# Side-chain requirements of a minibinder against an acyl-homoserine-lactone synthase

The target is an acyl-homoserine-lactone synthase from Hyphomicrobiales, a member of the enzyme family that makes bacterial quorum-sensing signals. Its site combines arginine-rich helices with strands and loops that present hydrophobic side chains and accessible backbone.

Target sequence: MDNVSQSYRAVFCRAKDDPHTVYGLQRFRKALFVDELGWDLTTFGDRESDQFDTDVAIHCALLQGDEIIGGFRAIPTNQSYLVKDVFPQLATLRAYPSRADVWEISRFGVAPCTERLHLARTLYSLMFRFGYSRRASALVALADLTYERFLTRLGIRTRRYGPPQIIGTDRSGRRLRAVAGEIPLQDQAGEKFQTLLSLANKLDVHDETLVRGSERISA

Starting minibinder, 64 residues: MKKYDLEDARESGDYDALTDEQLERVWDIIVNLEDDEEALDALDDELFDAVVQLGFDAGYSFTI

In silico complex, binder last:
Amino acid sequence: MDNVSQSYRAVFCRAKDDPHTVYGLQRFRKALFVDELGWDLTTFGDRESDQFDTDVAIHCALLQGDEIIGGFRAIPTNQSYLVKDVFPQLATLRAYPSRADVWEISRFGVAPCTERLHLARTLYSLMFRFGYSRRASALVALADLTYERFLTRLGIRTRRYGPPQIIGTDRSGRRLRAVAGEIPLQDQAGEKFQTLLSLANKLDVHDETLVRGSERISA
Amino acid sequence: MKKYDLEDARESGDYDALTDEQLERVWDIIVNLEDDEEALDALDDELFDAVVQLGFDAGYSFTI
């Protein structure tokens, strides 16, 4: 039954400006990463939050109606961020960035649904639009090997900071193997990538962070 | 502790286009061959999409 063809919308926000949406994202994160995926994360009742949910973090919520069905967190790498502070061992080939124009993406995920691959592609489209809207030079993320290849098959170039390593286990004892990866935004090109970028154009996107903290630059 | 398993995938109908051997191969990749990059790279697009979808369904794939 294909109930996921409904229209979607997206919100970009900071916790201080939109605590209701960020609270909802923390409930979504608990449901996805703790309840579904079995990750050993810190919870507060029905929410998941960590030390990186700071005032500088920008959150994306992907919604269907009033229900959050996907999201991610973005932190500029000139601040404390998850992969550098928690997984320094994954950067054996290249140092993690510490730059205002490079952003870490974390807590990236989509809810269970019939068209989950399409929902994931839509969230990646939102992630790239976020990066370009900030004039970011690159994004950094922790990814498993299947998601690394998912990006490659979408025509996206990535680079590793080091080889894959075991970073934990889930509730069933399965080892969680990941890389720390970089997505250089200045070098992405090609028809598959442009098709991916176009997915976010079909959404109603409300970026609360640009309207409040940015002015349009006239040509 | 009751996770989505191979029988759940078979009963779902989402993988009916795959033979039993193909579905078992896809399952092995996400559960048992987690460090075998060569196995992932060898898949055609249809089987790779099944790996991603089954990883979602079974909770084995992630990005943080």

All structures and binding effects described here are computed predictions, and none is measured. Each mutant is made from, and compared with, the best design so far, called the incumbent.

## The fourth helix, the tail and their neighbours

Under Q53R+T63I, the predicted affinity of the binder moves upward. In the binder's fourth helix, Gln53 only grazes target Arg116 and Leu117, and its arginine replacement is similarly peripheral, near target Thr114 and Leu117. In the C-terminal tail, Ile63 rests against target Phe108 as threonine does. A wholly nonpolar side chain may suit that ring better, but the contacts change little and neither swap can be credited alone. Both are carried forward.

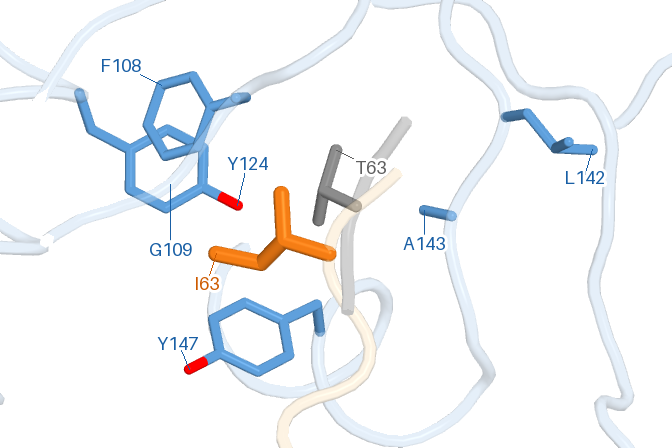
T63I is shown near target Phe108, Tyr124 and Tyr147, with the old side chain gray, the new one orange and target residues blue. Throughout, dashed lines are the polar contacts of just the one model drawn; some don't hold up in repeat predictions, and the text doesn't count them.

The E34K+F56Y mutant is expected to leave the binder about as able to bind the target as before. Binder loop residue 34 trades a backbone hydrogen bond to target Arg177 for a salt bridge with target Asp144. Binder Tyr56 keeps the phenylalanine's packing against target Arg116 and Tyr147 and loses that against Leu117, while adding hydrogen bonds to target Arg116 and the Val110 backbone. These gains and losses may offset one another, and the incumbent stays.

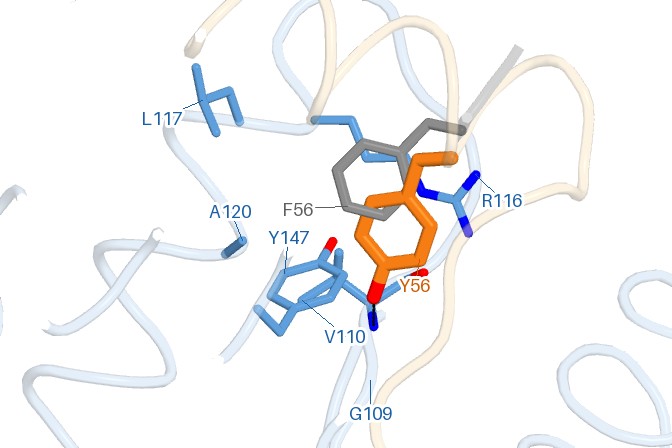
F56Y is shown with target Val110, Arg116, Leu117 and Tyr147.

Against the incumbent, S61V+F62N is predicted to be weaker. In the binder's tail, Val61 settles on target Thr146, where serine makes only glancing contacts nearby. Binder Asn62 retains the backbone hydrogen bond to target Asp144 and meets target Trp39, while binder Phe56 loses target Tyr147. With several contacts gained, the decline is not readily explained, although removing an aromatic ring may reduce hydrophobic burial. Neither swap is kept.

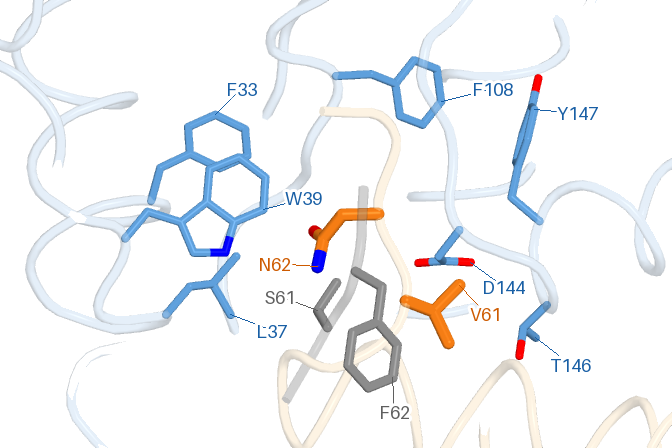
S61V+F62N is shown with target Trp39, Asp144, Thr146 and Tyr147.

When L40T+I64A is introduced into the incumbent, modelled binding improves greatly. In the binder's third helix, Thr40 gives up the leucine's contact with target Leu145 but keeps those with target Arg149 and Arg153. At the binder's terminus, Ala64 still lies against target Trp39 and Leu142, and its backbone now pairs with that of Leu142 as well as target Arg107. The pose shifts, bringing binder Leu33 onto target Leu145 and Thr146. Binder Glu37 loses its salt bridge to target Arg149 but also escapes the like charge of target Glu148. Smaller side chains may allow a better seating, though their separate contributions are unknown. This mutant becomes the incumbent.

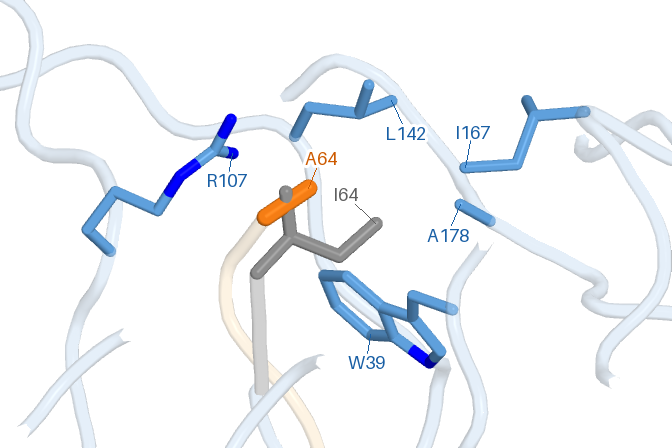
I64A is shown with target Trp39, Arg107 and Leu142.

The computed effect of S61Y+F62K is strongly unfavorable for binding. In the incumbent, Ser61 hydrogen-bonds to target Thr146, and Phe62 nestles among target Trp39, Ala143, Asp144 and Ala178. The mutant cannot be placed reliably, so its contacts are unknown. Added bulk at position 61 or a charge in place of the ring could plausibly unseat the tail. The pair is discarded.

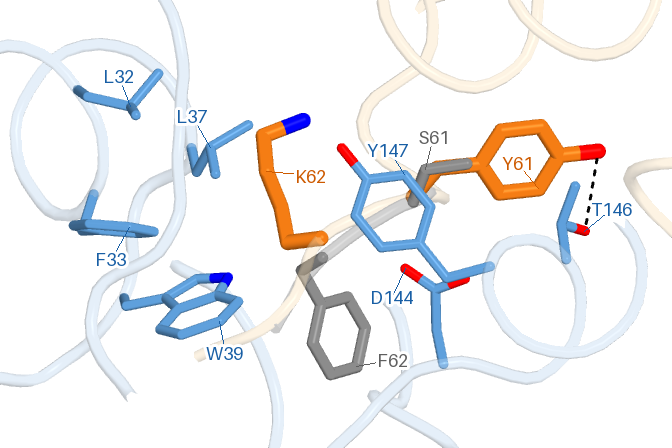
S61Y+F62K is shown with target Trp39, Asp144 and Thr146.

## The helical face and its borders

Under D44E+D49S, predicted affinity falls steeply. Binder Asp44, in a loop, bonds to target Arg153 through its backbone, whereas binder Asp49, in the fourth helix, touches target Leu117 and forms a salt bridge with target Arg121. No trustworthy arrangement emerges for the mutant. Serine cannot supply that ion pair, which is a possible cause, but the swaps are not separated. The incumbent stands.

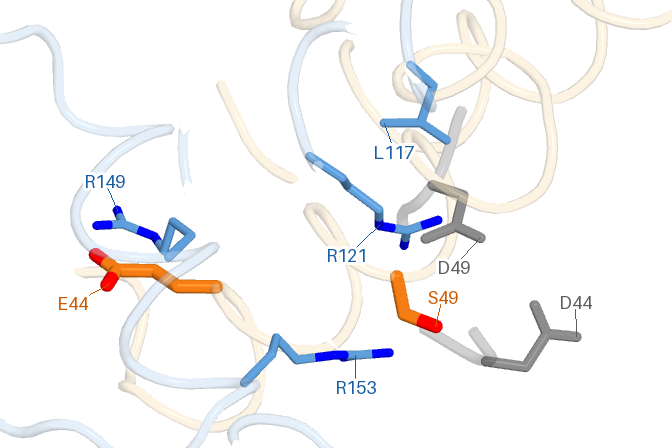
D44E+D49S is laid onto the earlier design's pose, beside target Leu117, Arg121, Arg149 and Arg153.

The F56I mutant is predicted to leave the binder better able to bind the target. Binder Phe56 lies against target Arg116 and Ala120, while isoleucine lies against target Arg116 and Tyr147 and gives up a backbone hydrogen bond to the arginine. Elsewhere, binder Lys3 gains target Ser172 and binder Phe62 gains target Leu176. A compact, branched side chain may fit between these target helices more comfortably than a ring. The swap is carried forward.

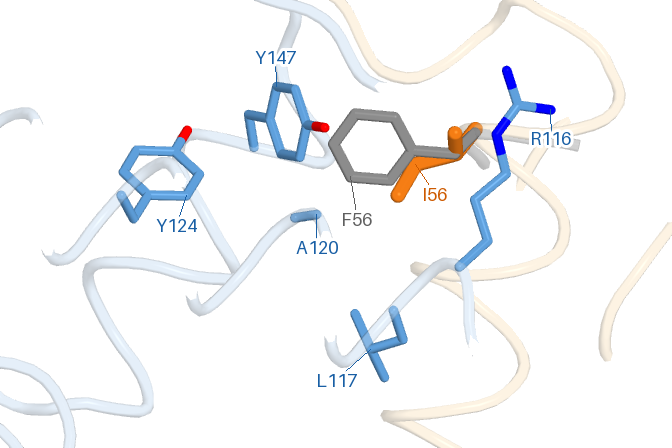
F56I is shown with target Arg116, Ala120 and Tyr147.

Compared with the new incumbent, D49V is modelled as far weaker. Valine forfeits the salt bridge to target Arg121 and scarcely reaches target Leu117, and binder Leu33 comes away from target Leu145 and Thr146. Because this swap stands alone, it suggests that the carboxylate facing the arginine is worth more here than added hydrophobicity. Aspartate is retained.

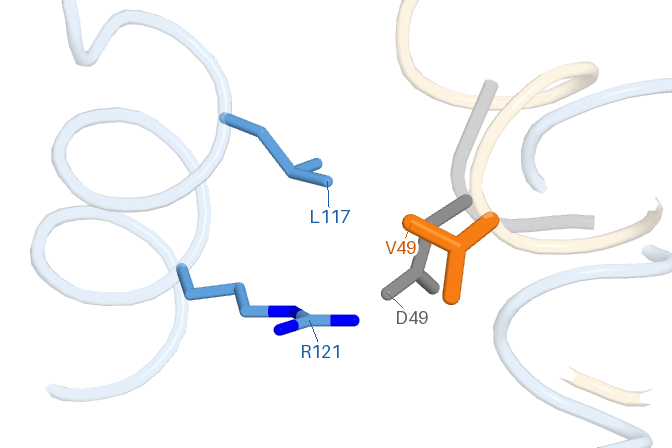
D49V is shown with target Leu117 and Arg121.

When D41H+Y60F enters the incumbent, predicted binding declines sharply. Binder residue 41, in the third helix, only skims target Arg153 in either form, and tail residue 60 leans on target Arg174 with or without its hydroxyl. Farther off, binder Ile56 and Ser61 lose target Tyr147, and binder Asp35 loses target Pro164. Removing an acid near a basic surface may contribute, but the local contacts do not explain so large a change. Both swaps are dropped.

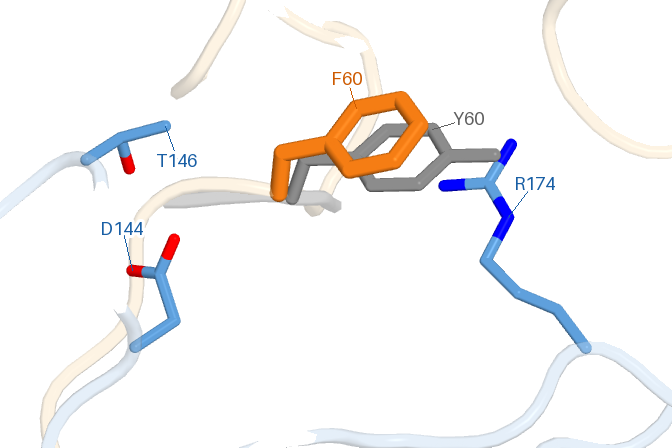
Y60F is shown with target Asp144, Thr146 and Arg174.

For E37I, the modelled effect on binding is highly unfavorable. Glu37, in the binder's third helix, rests against target Arg149, and isoleucine keeps that contact while adding target Leu145 and Thr146. However, binder Lys3 parts from target Ser172, and binder Asp35 from target Pro164. The glutamate may offer useful charge complementarity even without a salt bridge, which extra nonpolar contact does not replace. The incumbent is unchanged.

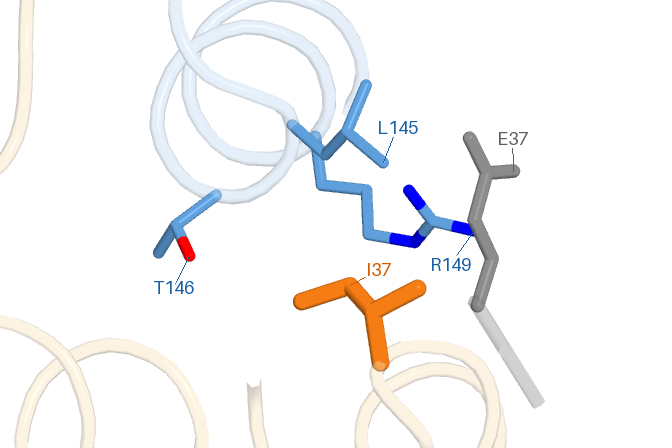
E37I is shown with target Leu145, Thr146 and Arg149, the old binder laid onto the new pose.

## The tail pocket and the flanking arginines

Under F62L, computed affinity drops a long way. Leucine preserves the backbone pairing with target Asp144 and the packing against target Trp39 and Leu176, but no longer reaches target Ala178. Among other rearrangements, binder Asp35 loses its salt bridge to target Arg160, which binder Glu37 takes up. Hydrophobicity alone seems insufficient in this pocket, where the size and flat face of the ring probably matter. Phenylalanine stays.

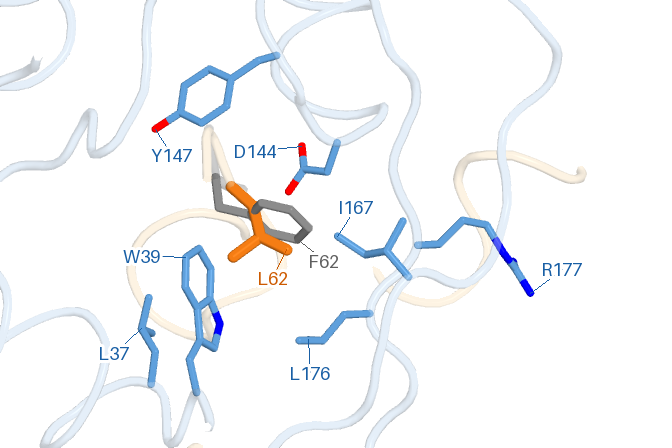
F62L is shown with target Trp39, Asp144 and Leu176.

The R53S+A58S mutant is expected to leave the binder much less able to bind. In the present incumbent, Arg53 hydrogen-bonds to the backbone of target Cys113 and Thr114 and lies along target Arg116 and Leu117, whereas the short serine merely brushes that leucine. Further along the binder's fourth helix, residue 58 loses its backbone hydrogen bond to target Arg174, and the pose shifts. Either loss could contribute, and neither swap is adopted.

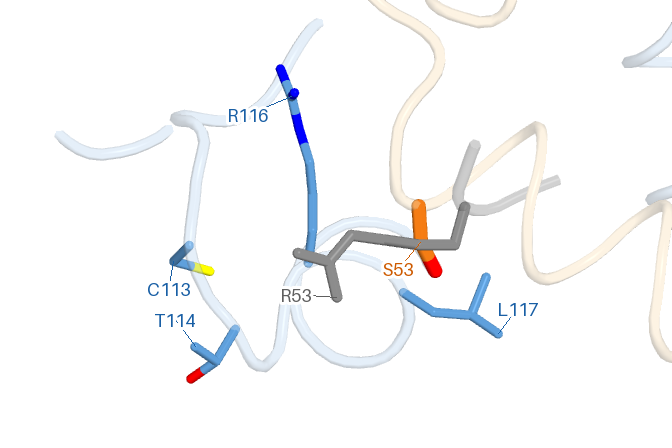
R53S is shown with target Cys113, Thr114, Arg116 and Leu117.

Set against the incumbent, F62D is far weaker in prediction. The swap removes the ring that sits among target Trp39, Leu176 and Ala178, and the modelling finds no dependable binding mode. A carboxylate would presumably be costly to bury there, especially beside target Asp144. This reading agrees with the other replacements of binder Phe62, all of which lack the ring. The swap is rejected.

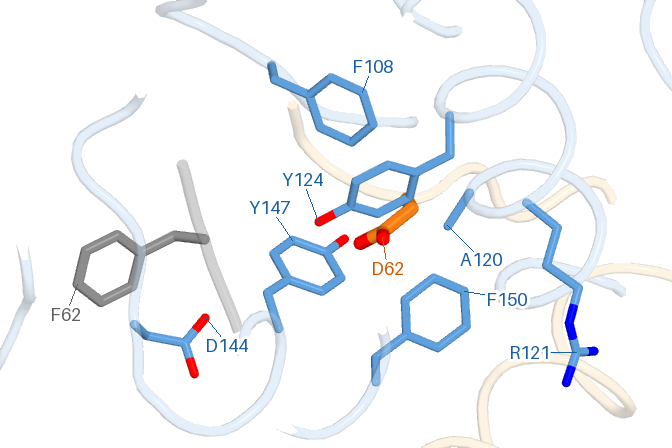
F62D is laid onto the earlier design's pose, with target Phe108, Tyr124, Asp144 and Tyr147.

When L43K+D49E is introduced, expected binding deteriorates markedly. In the incumbent, the backbone of loop residue Leu43 bonds to target Arg153, and binder Asp49 pairs with target Arg121. The mutant's placement is too uncertain to interpret. Lysine may be repelled by the target's arginines, or the longer glutamate may misplace its charge. The incumbent is retained.

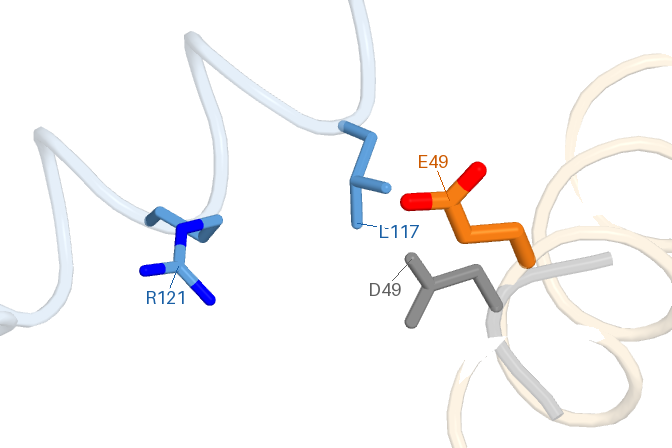
D49E is shown with target Leu117 and Arg121.

The predicted effect of D49E+A64F on binding is very unfavorable. Binder Glu49 pairs with target Arg153, abandoning the aspartate's contacts with target Arg121 and Leu117. Binder Phe64 keeps the terminal backbone bonds and adds target Ile167, but the pose shifts and binder Leu33 leaves target Leu145 and Thr146. Either larger side chain might displace the binder, so the cause remains unassigned. Neither is kept.

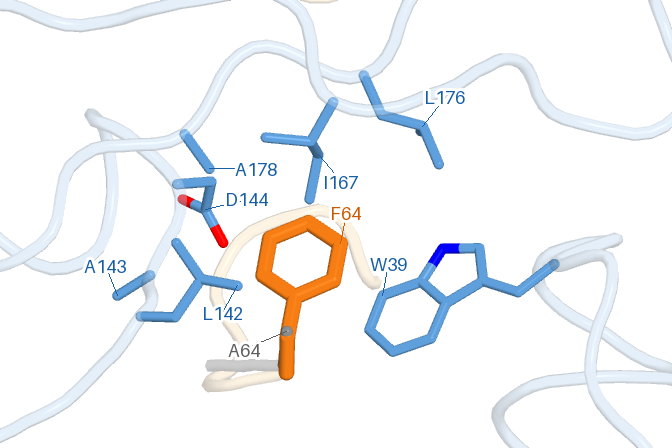
A64F is shown with target Trp39, Leu142 and Ile167.

## The interface as a whole

The best design carries L40T+R53 chemistry in its helices together with the other retained swaps, in full L40T+Q53R+F56I+T63I+I64A. It is predicted to bind far better than the starting design, with a confidently modelled interface.

Final sequence: MKKYDLEDARESGDYDALTDEQLERVWDIIVNLEDDEEATDALDDELFDAVVRLGIDAGYSFIA

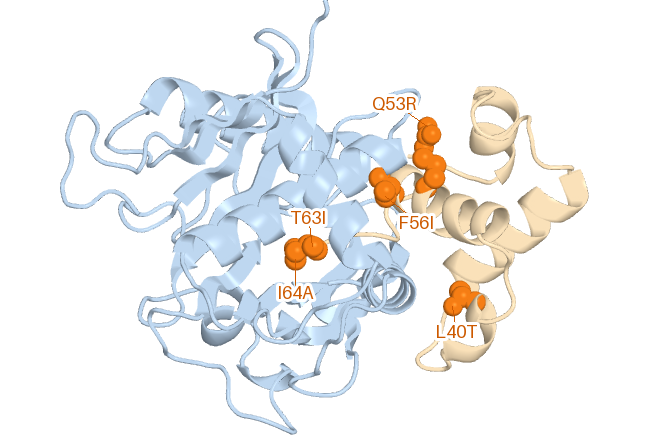
The whole final complex is shown with the target pale blue, the binder pale orange and side chains that differ from the start as orange spheres.

The predictions favor a binder whose tail pairs its backbone with target Arg107, Phe108, Leu142 and Asp144, and whose helices answer the target's arginines with well-placed acids. Single swaps support phenylalanine at binder position 62 beside target Trp39, isoleucine at 56 against target Tyr147, aspartate at 49 facing target Arg121, and glutamate at 37 near target Arg149. Binder Arg53 with Ile63, and the small Thr40 with Ala64, are favored as pairs, with individual credit unresolved.

The predictions disfavor hydrophobic replacements for the acids at binder positions 37 and 49, and smaller or charged residues at 62. Paired swaps also counsel caution over lengthening the acid at 49, shortening residue 53 or enlarging residue 64. At this site, added local contact is a poor guide to predicted affinity unless the rest of the interface stays seated.